Side chains at the interface of a nanobody and a GRAM domain protein

Our target is a GRAM domain-containing protein from Paenibacillaceae. The site spans a helix face, neighboring strands and loops, and the C-terminal tail.

Here is the target: MELSPSEYVVKERIPANLFRSVEAVGGRLTITNERLLFTPHMINIQTESVEINMADIVGVEKRNTMGLVPNGIKITNRYGSEFKFVVYKRAQLIELINQYRVYGMSPDSNRIY

And here is our starting nanobody: QVQLVESGGGMVQPGGSLRLSCAASGFYSKHLEQSWVRRAPGKGPYWVSTIHTIHDEPDYADSVKGRFTISRDNAKNTLYLQMNSLKPEDTALYYCAKKVWNDLEPFDYWGQGTQVTVSS

Predicted structure:
């Protein structure tokens, strides 16, 4: 994975499944200060790496998949895409994502409104 | 246009409690995240807690879990943060933040913040 000059790895090699419709794709999730990168164990025409920029994330919430696994999360981006992951210790993952999503937020009310 | 006004800050001794409020006016839609974020002197923003409009299970930073409780009153359009067992490291300017969708861009709204100071 190529990192930008300001980018650093926060946590890597997180075992994860990404749900596509009703199928789960196994892989590893990496979190940097700028994005999440999901790398499938096997890349083919049905599976590709997925990148989610922190700046694009509009929601991170707990979600159980169809009664199977209580440790799912759903990430929603500003384009309306939803990314459903099954991960261990999801509360820690949610905290990391939320901390790095707010990193660039500005409390200056004289900007952007 | 959304406007957020925080209140309830002040000075307390360690172990004390405070309840922050964030009154919102303007548009309020479903699927919004409502959060508390704090900024200590000389430090960047630190995420404290988020509550989701559809789900009833809030999320907390590990450092405040068990001590702080986020809640909201939909009838009053107000977000709350109950802070118990306060510590000097909780000293910061506390902001409420609200995310809304606007066309193709997320839009972040912030209040001016309310100061919390925990010292002996």
């Amino acid at each position: 994975m190529e990192l930008s000059p300001s980018e650093y790895v926060v946590k890597e090699r997180i075992p994860a499944n990404l749900f596509r419709s009703v199928e789960a794709v196994g892989g590893r999730l990496t979190i940097t200060n700028e994005r999440l990168l999901f790398t499938p164990h096997m890349i083919n025409i049905q599976t590709e790496s997925v990148e989610i920029n922190m700046a694009d994330i509009v929601g991170v919430e707990k979600r159980n998949t169809m009664g199977l696994v209580p440790n799912g999360i759903k990430i929603t981006n500003r384009y309306g895409s939803e990314f459903k992951f099954v991960v261990y210790k999801r509360a820690q993952l949610i905290e990391l994502i939320n901390q790095y999503r707010v990193y660039g937020m500005s409390p200056d009310s004289n900007r952007i409104y | 246009q959304v406007q957020l006004v925080e209140s309830g800050g002040g000075m307390v001794q360690p172990g004390g409690s405070l309840r922050l409020s964030c009154a919102a006016s303007g548009f309020y839609s479903k699927h919004l995240e409502q959060s508390w974020v704090r900024r200590a002197p000389g430090k960047g923003p630190y995420w404290v807690s988020t509550i989701h409009t559809i789900h009833d299970e809030p999320d907390y930073a590990d450092s405040v879990k068990g001590r702080f409780t986020i809640s909201r009153d939909n009838a009053k359009n107000t977000l709350y943060l109950q802070m118990n067992s306060l510590k000097p490291e909780d000293t910061a300017l506390y902001y409420c933040a609200k995310k809304v969708w606007n066309d193709l861009e997320p839009f972040d709204y912030w209040g001016q913040g309310t100061q919390v100071t925990v010292s002996s």

Numbering runs sequentially along each chain, with no antibody scheme. Every structure is computed, and every effect comes from comparing predicted interfaces rather than from measurement. Mutations are always in the binder, and each mutant is compared with the best so far, the working design.

As a result of Lys99Leu, predicted affinity falls sharply. In CDR3, the lysine lies against target Val58, close to the like charge of Arg101. Leucine removes that repulsion, yet no reliable complex emerges, so the lysine may offer something a purely hydrophobic side chain cannot.

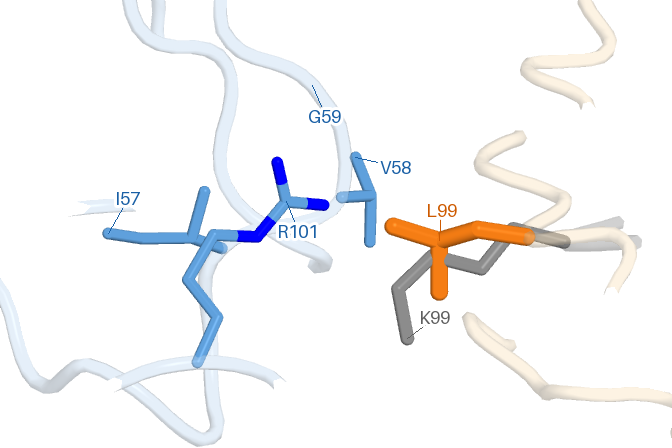
Lys99Leu is overlaid on the earlier pose near target Val58 and Arg101, with the old side chain gray, the new orange and target residues blue. Here and below, any dashes link polar atoms that lie close in one sampled model; the discussion ignores those that don't recur across predictions.

Pro45Ala + Phe107Leu + Tyr109Phe is expected to lower affinity greatly. Framework Pro45 rests on target Tyr103, and the binder's Tyr109 on target Tyr113, while its Phe107 has no regular partner. With all three trimmed, the binder's placement becomes uncertain, and we cannot apportion blame.

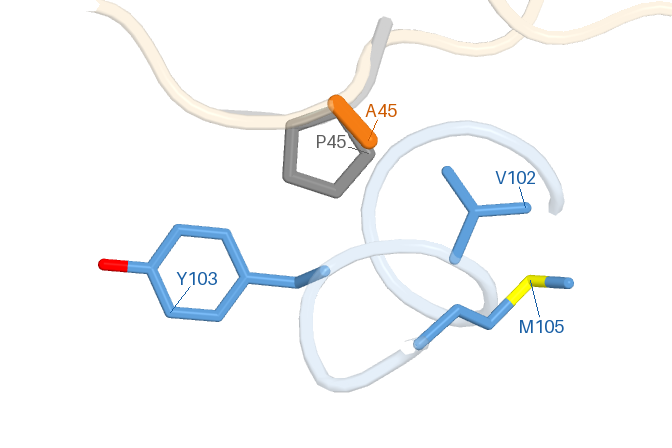
Pro45Ala is overlaid near target Val102, Tyr103 and Met105.

With Pro45Ala + Leu104Ile + Phe107Ser, the modelled complex seems far more loosely bound. Of the replaced residues, only the proline has a consistent partner, target Tyr103. No convincing pose forms, though altered CDR3 shape could matter as much as that contact.

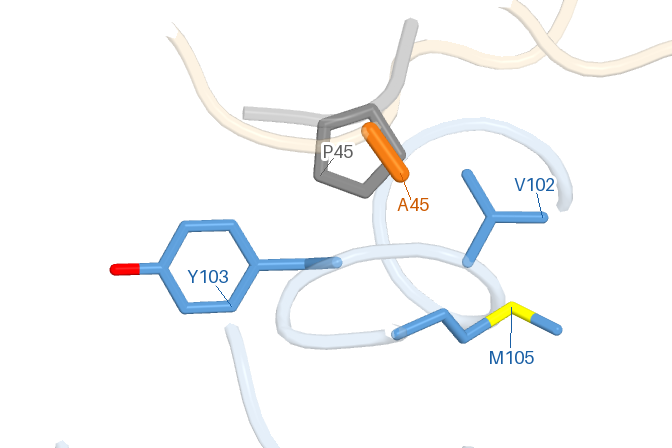
Pro45Ala appears beside target Tyr103 and Met105.

Trp47Gln + His52Leu + Asp108Ser severely weakens predicted binding. Framework Trp47 covers the target helix at Glu95, Asn98, Gln99 and Val102, and binder His52 hydrogen-bonds to the backbone of target Val60. The mutant finds no settled position, plausibly because glutamine cannot replace that broad ring.

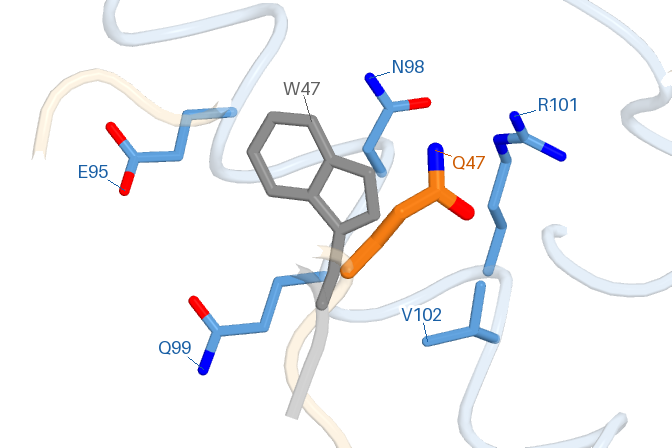
Trp47Gln faces target Glu95, Asn98, Gln99 and Val102.

Our model estimates that Glu105Trp boosts binding. The CDR3 glutamate has no lasting contact, whereas tryptophan lies against target Arg78 and Tyr113, whose flat groups suit an aromatic ring. Binder Pro45 also reaches target Val102. This becomes the working design.

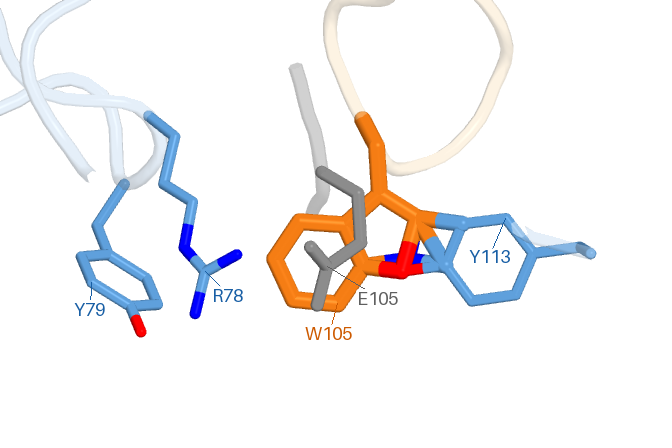
Glu105Trp is shown with target Arg78, Tyr79 and Tyr113.

As a result of Trp101Gln + Asp103Pro + Asp108Phe, computed affinity rises. Glutamine meets target Val58, while proline adds a backbone hydrogen bond to target Arg78 and leans on Tyr79. Phenylalanine covers target Val102 as well as Met105, a hydrophobic patch that probably suits it better than aspartate. We carry all three forward, without separating their effects.

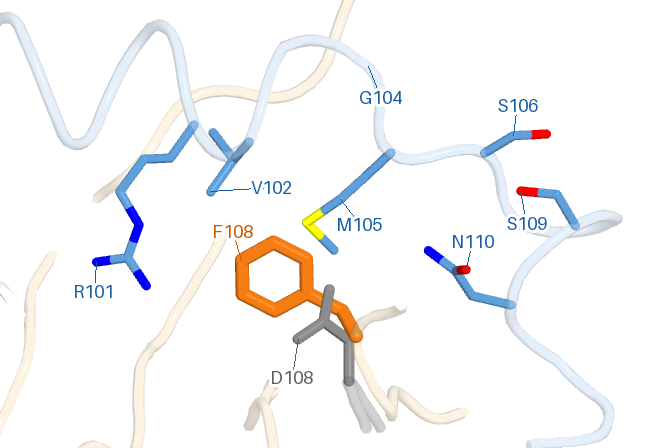
Asp108Phe sits near target Arg101, Val102 and Met105.

Ser29Phe + Gln101Trp + Trp105Glu is expected to leave affinity about the same. Tryptophan at 101 extends from target Val58 to Thr76, Arg78 and Gly80, but glutamate at 105 gives up target Tyr113. Position 29 stays unengaged. Gain and loss may cancel, and the working design stands.

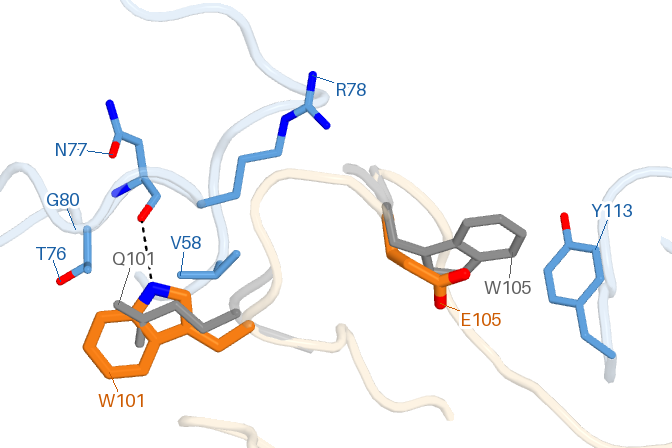
Gln101Trp + Trp105Glu is shown with target Val58, Arg78 and Tyr113.

With Tyr46Glu + Pro103Gly + Phe107His, the predicted complex seems much looser. The original residues touch target Gln99, Arg78 and Asn110, respectively. The mutant cannot be placed reliably, perhaps because it loses packing while glycine makes CDR3 more flexible.

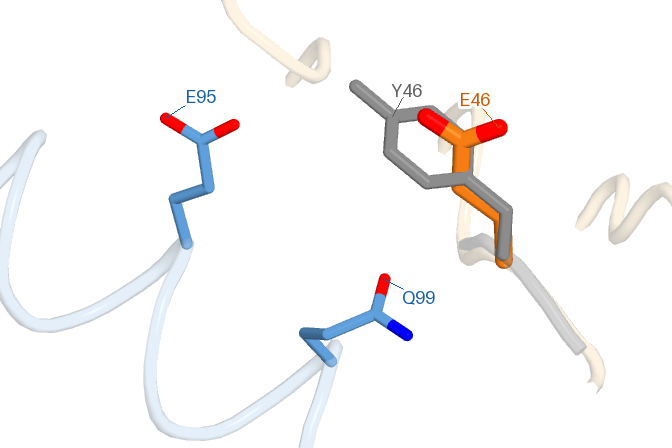
Tyr46Glu appears beside target Glu95 and Gln99.

Pro106Ala greatly weakens modelled binding. Proline rests against target Arg78, whereas alanine only grazes target Tyr113. Elsewhere, binder Leu32 leaves target Thr76, and binder Lys99 loses its hydrogen bond to target Ala55. In this version of the loop, proline seems to support a shape that other contacts need.

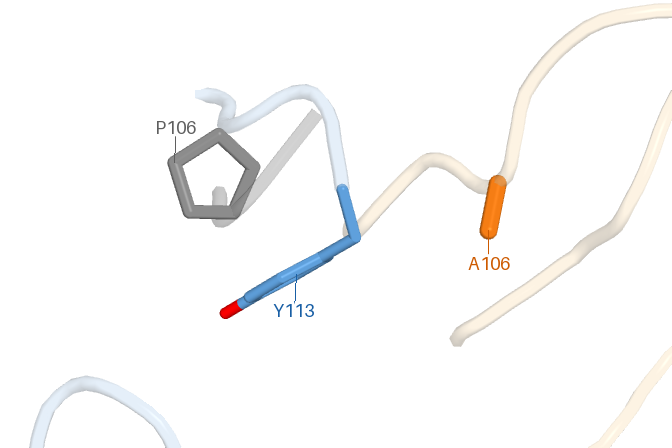
Pro106Ala appears near target Tyr113, with the old binder overlaid on the new pose.

Our model estimates that Pro45Tyr + Trp47Tyr + Lys99Trp diminishes binding drastically. The two framework residues normally line the target from Glu95 to Met105, and the lysine bonds to the backbone of target Ala55. No dependable pose remains; bulky rings at 45 and 99 may crowd the interface.

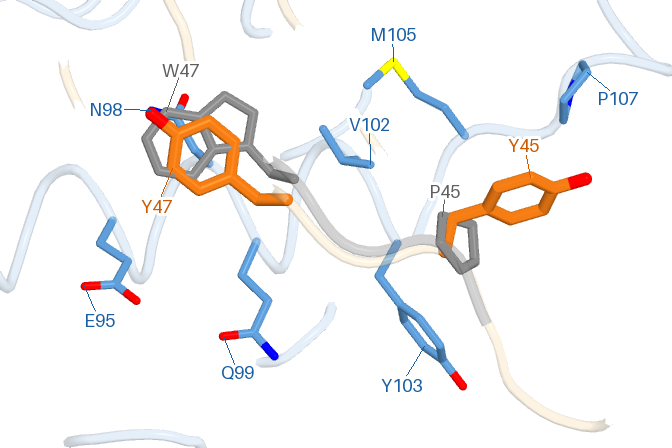
Pro45Tyr + Trp47Tyr faces target Gln99, Val102 and Tyr103.

As a result of Trp47Gln + Phe107Ser + Phe108Tyr, much predicted affinity is lost. The rings lying on the target's helix and Asn110 disappear, and a hydroxyl joins the ring facing target Val102 and Met105. Any of these could explain why docking becomes uncertain.

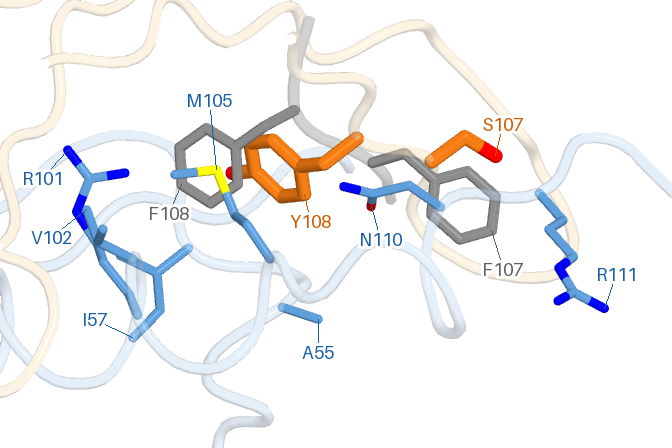
Phe107Ser + Phe108Tyr is shown with target Val102, Met105 and Asn110.

Tyr46Glu + Trp105Gly + Phe108Asp is expected to lower affinity steeply. It strips aromatic rings from contacts with target Gln99, Tyr113, Val102 and Met105, and leaves no credible arrangement. Two carboxylates and a glycine presumably make poor substitutes for that packing.

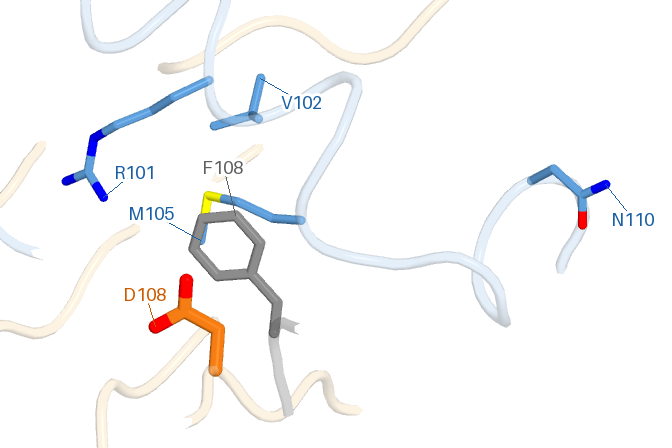
Phe108Asp sits near target Arg101, Val102 and Met105.

With Pro103Gly + Trp105Gly + Pro106Val, the computed complex seems far less tightly bound. Neither glycine keeps the earlier contacts with target Arg78, Tyr79 and Tyr113, and valine merely brushes the surface. Binder Phe107 and Phe108 gain contacts on the target's tail, apparently too little to compensate.

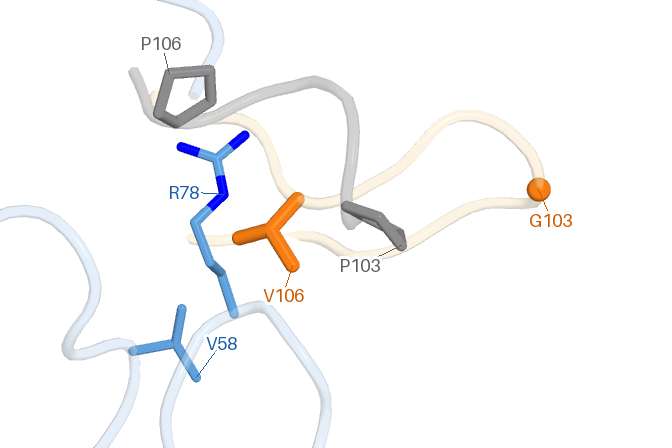
Pro103Gly + Pro106Val appears near target Val58 and Arg78 in the new pose.

Tyr46Arg + Val100Ile + Phe108Val weakens predicted binding substantially. Arginine only skims target Gln99, isoleucine makes no stable contact, and the smaller valine keeps target Met105 but loses Val102. A new salt bridge from binder Arg39 to target Asp108 does not rescue the mutant.

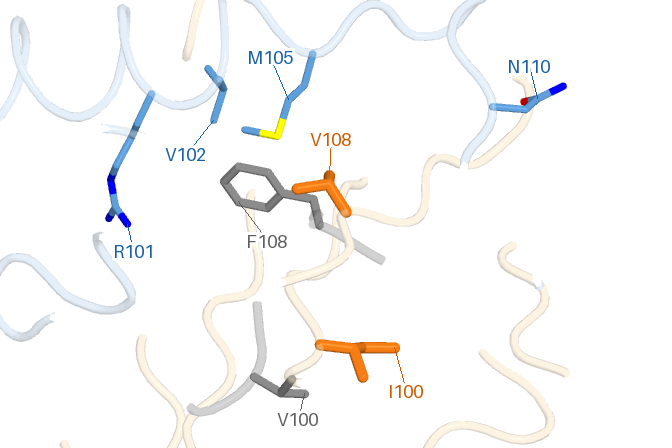
Val100Ile + Phe108Val is shown with target Val102 and Met105.

Our model estimates that Asn102Asp + Trp105Gly + Pro106Ile strongly diminishes binding. Isoleucine trades the proline's contact with target Arg78 for packing and a backbone bond at Tyr113, while the other two positions disengage. Binder Glu33 also loses its hydrogen bond to target Val60, suggesting a disturbance beyond CDR3.

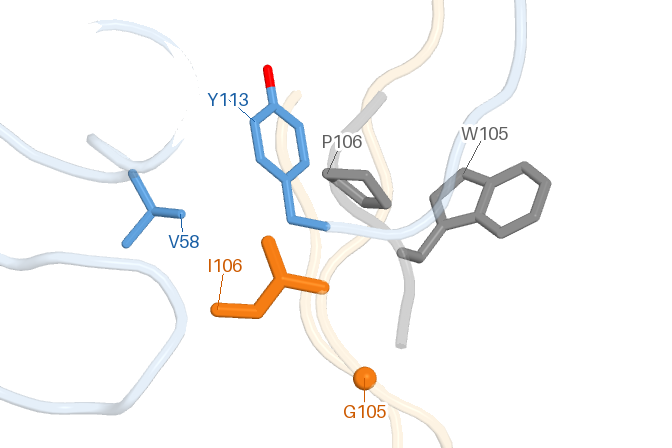
Trp105Gly + Pro106Ile appears near target Val58 and Tyr113 in the new pose.

As a result of Asn102Thr + Leu104Phe + Tyr109Glu, modelled affinity drops. The direct losses are only glancing contacts with target Arg78 and Tyr113. However, binder Pro103 loses its bond to target Arg78 and binder Phe108 leaves target Val102, so the cost may be indirect.

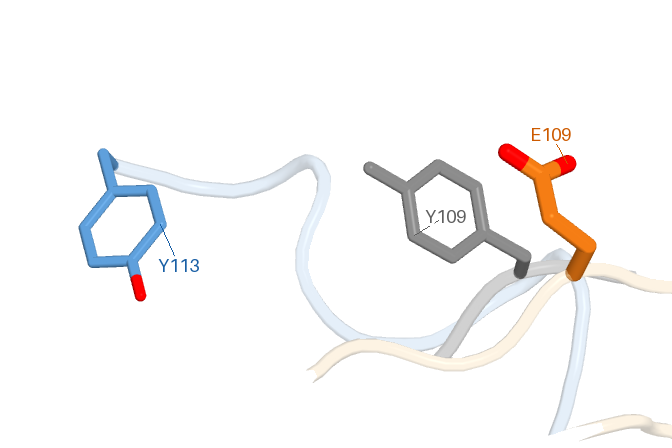
Tyr109Glu appears beside target Tyr113.

Glu57Ser + Gln101Trp + Pro106Ala is expected to raise affinity. In CDR2, serine replaces a salt bridge to target Lys62 with side-chain and backbone hydrogen bonds, and the backbone of binder Pro58 joins in. Tryptophan spans target Val58 and Arg78. Alanine, so costly alone, now stays against that arginine, perhaps because the tryptophan helps organize the loop. We keep all three.

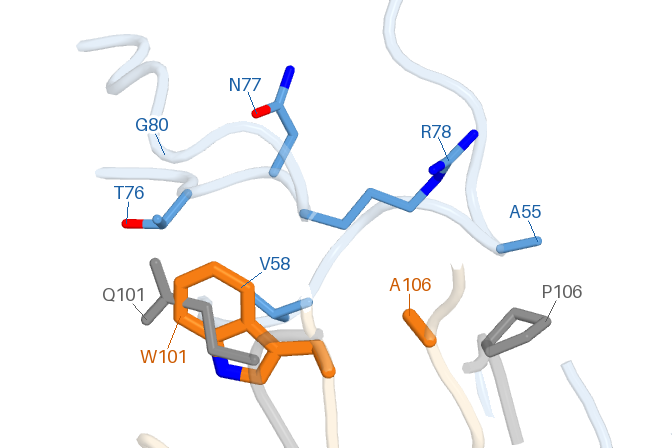
Gln101Trp + Pro106Ala is shown with target Val58, Thr76 and Arg78.

With His52Pro + Pro103Ser + Phe107Leu, the predicted complex seems much more loosely bound. Position 52 lets go of target Glu61, position 103 loses its bond to target Arg78, and leucine keeps target Ile112 but not Tyr113. Binder Glu33 also leaves target Gly59 and Val60, possibly because proline distorts neighboring CDR2.

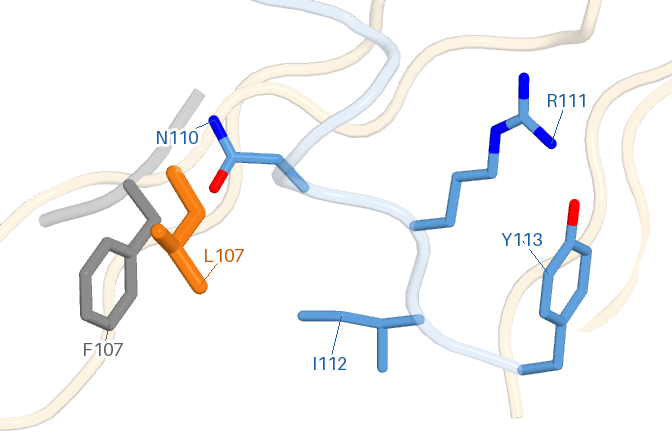
Phe107Leu sits near target Ile112 and Tyr113.

The best design of the series carries Glu57Ser + Asp103Pro + Glu105Trp + Pro106Ala + Asp108Phe, and is predicted to bind far better than the start, with a confidently modelled interface.

Its sequence is: QVQLVESGGGMVQPGGSLRLSCAASGFYSKHLEQSWVRRAPGKGPYWVSTIHTIHDSPDYADSVKGRFTISRDNAKNTLYLQMNSLKPEDTALYYCAKKVWNPLWAFFYWGQGTQVTVSS

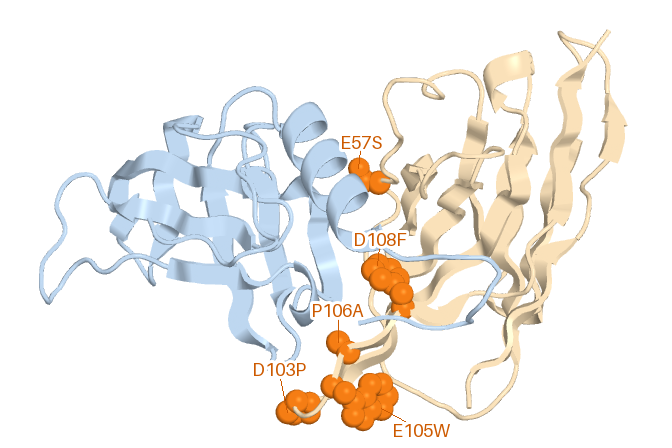
The final complex shows the target in pale blue, the binder in pale orange and side chains differing from the start as orange spheres.

So what does this target want? Along its helix and tail, the predictions favor broad, largely aromatic packing from binder Pro45, Tyr46, Trp47, Phe107, Phe108 and Trp110. Around its strand they favor polar partners: binder Lys99 for target Ala55, binder Glu33 for target Val60 and Arg101, binder His52 and His55 for target Glu61, and binder Ser57 and Asp59 for target Lys62. Much of this rests on grouped mutations or on contacts alone.

Around target Arg78, they favor a CDR3 offering Trp101 and backbone hydrogen bonds from Pro103 and Leu104. Binder Trp105 helps when introduced, although it keeps no regular contact in the final complex. They disfavor leucine at binder position 99, combinations that strip interface rings or put glycines into CDR3, and replacing Pro106 with alanine without supporting changes.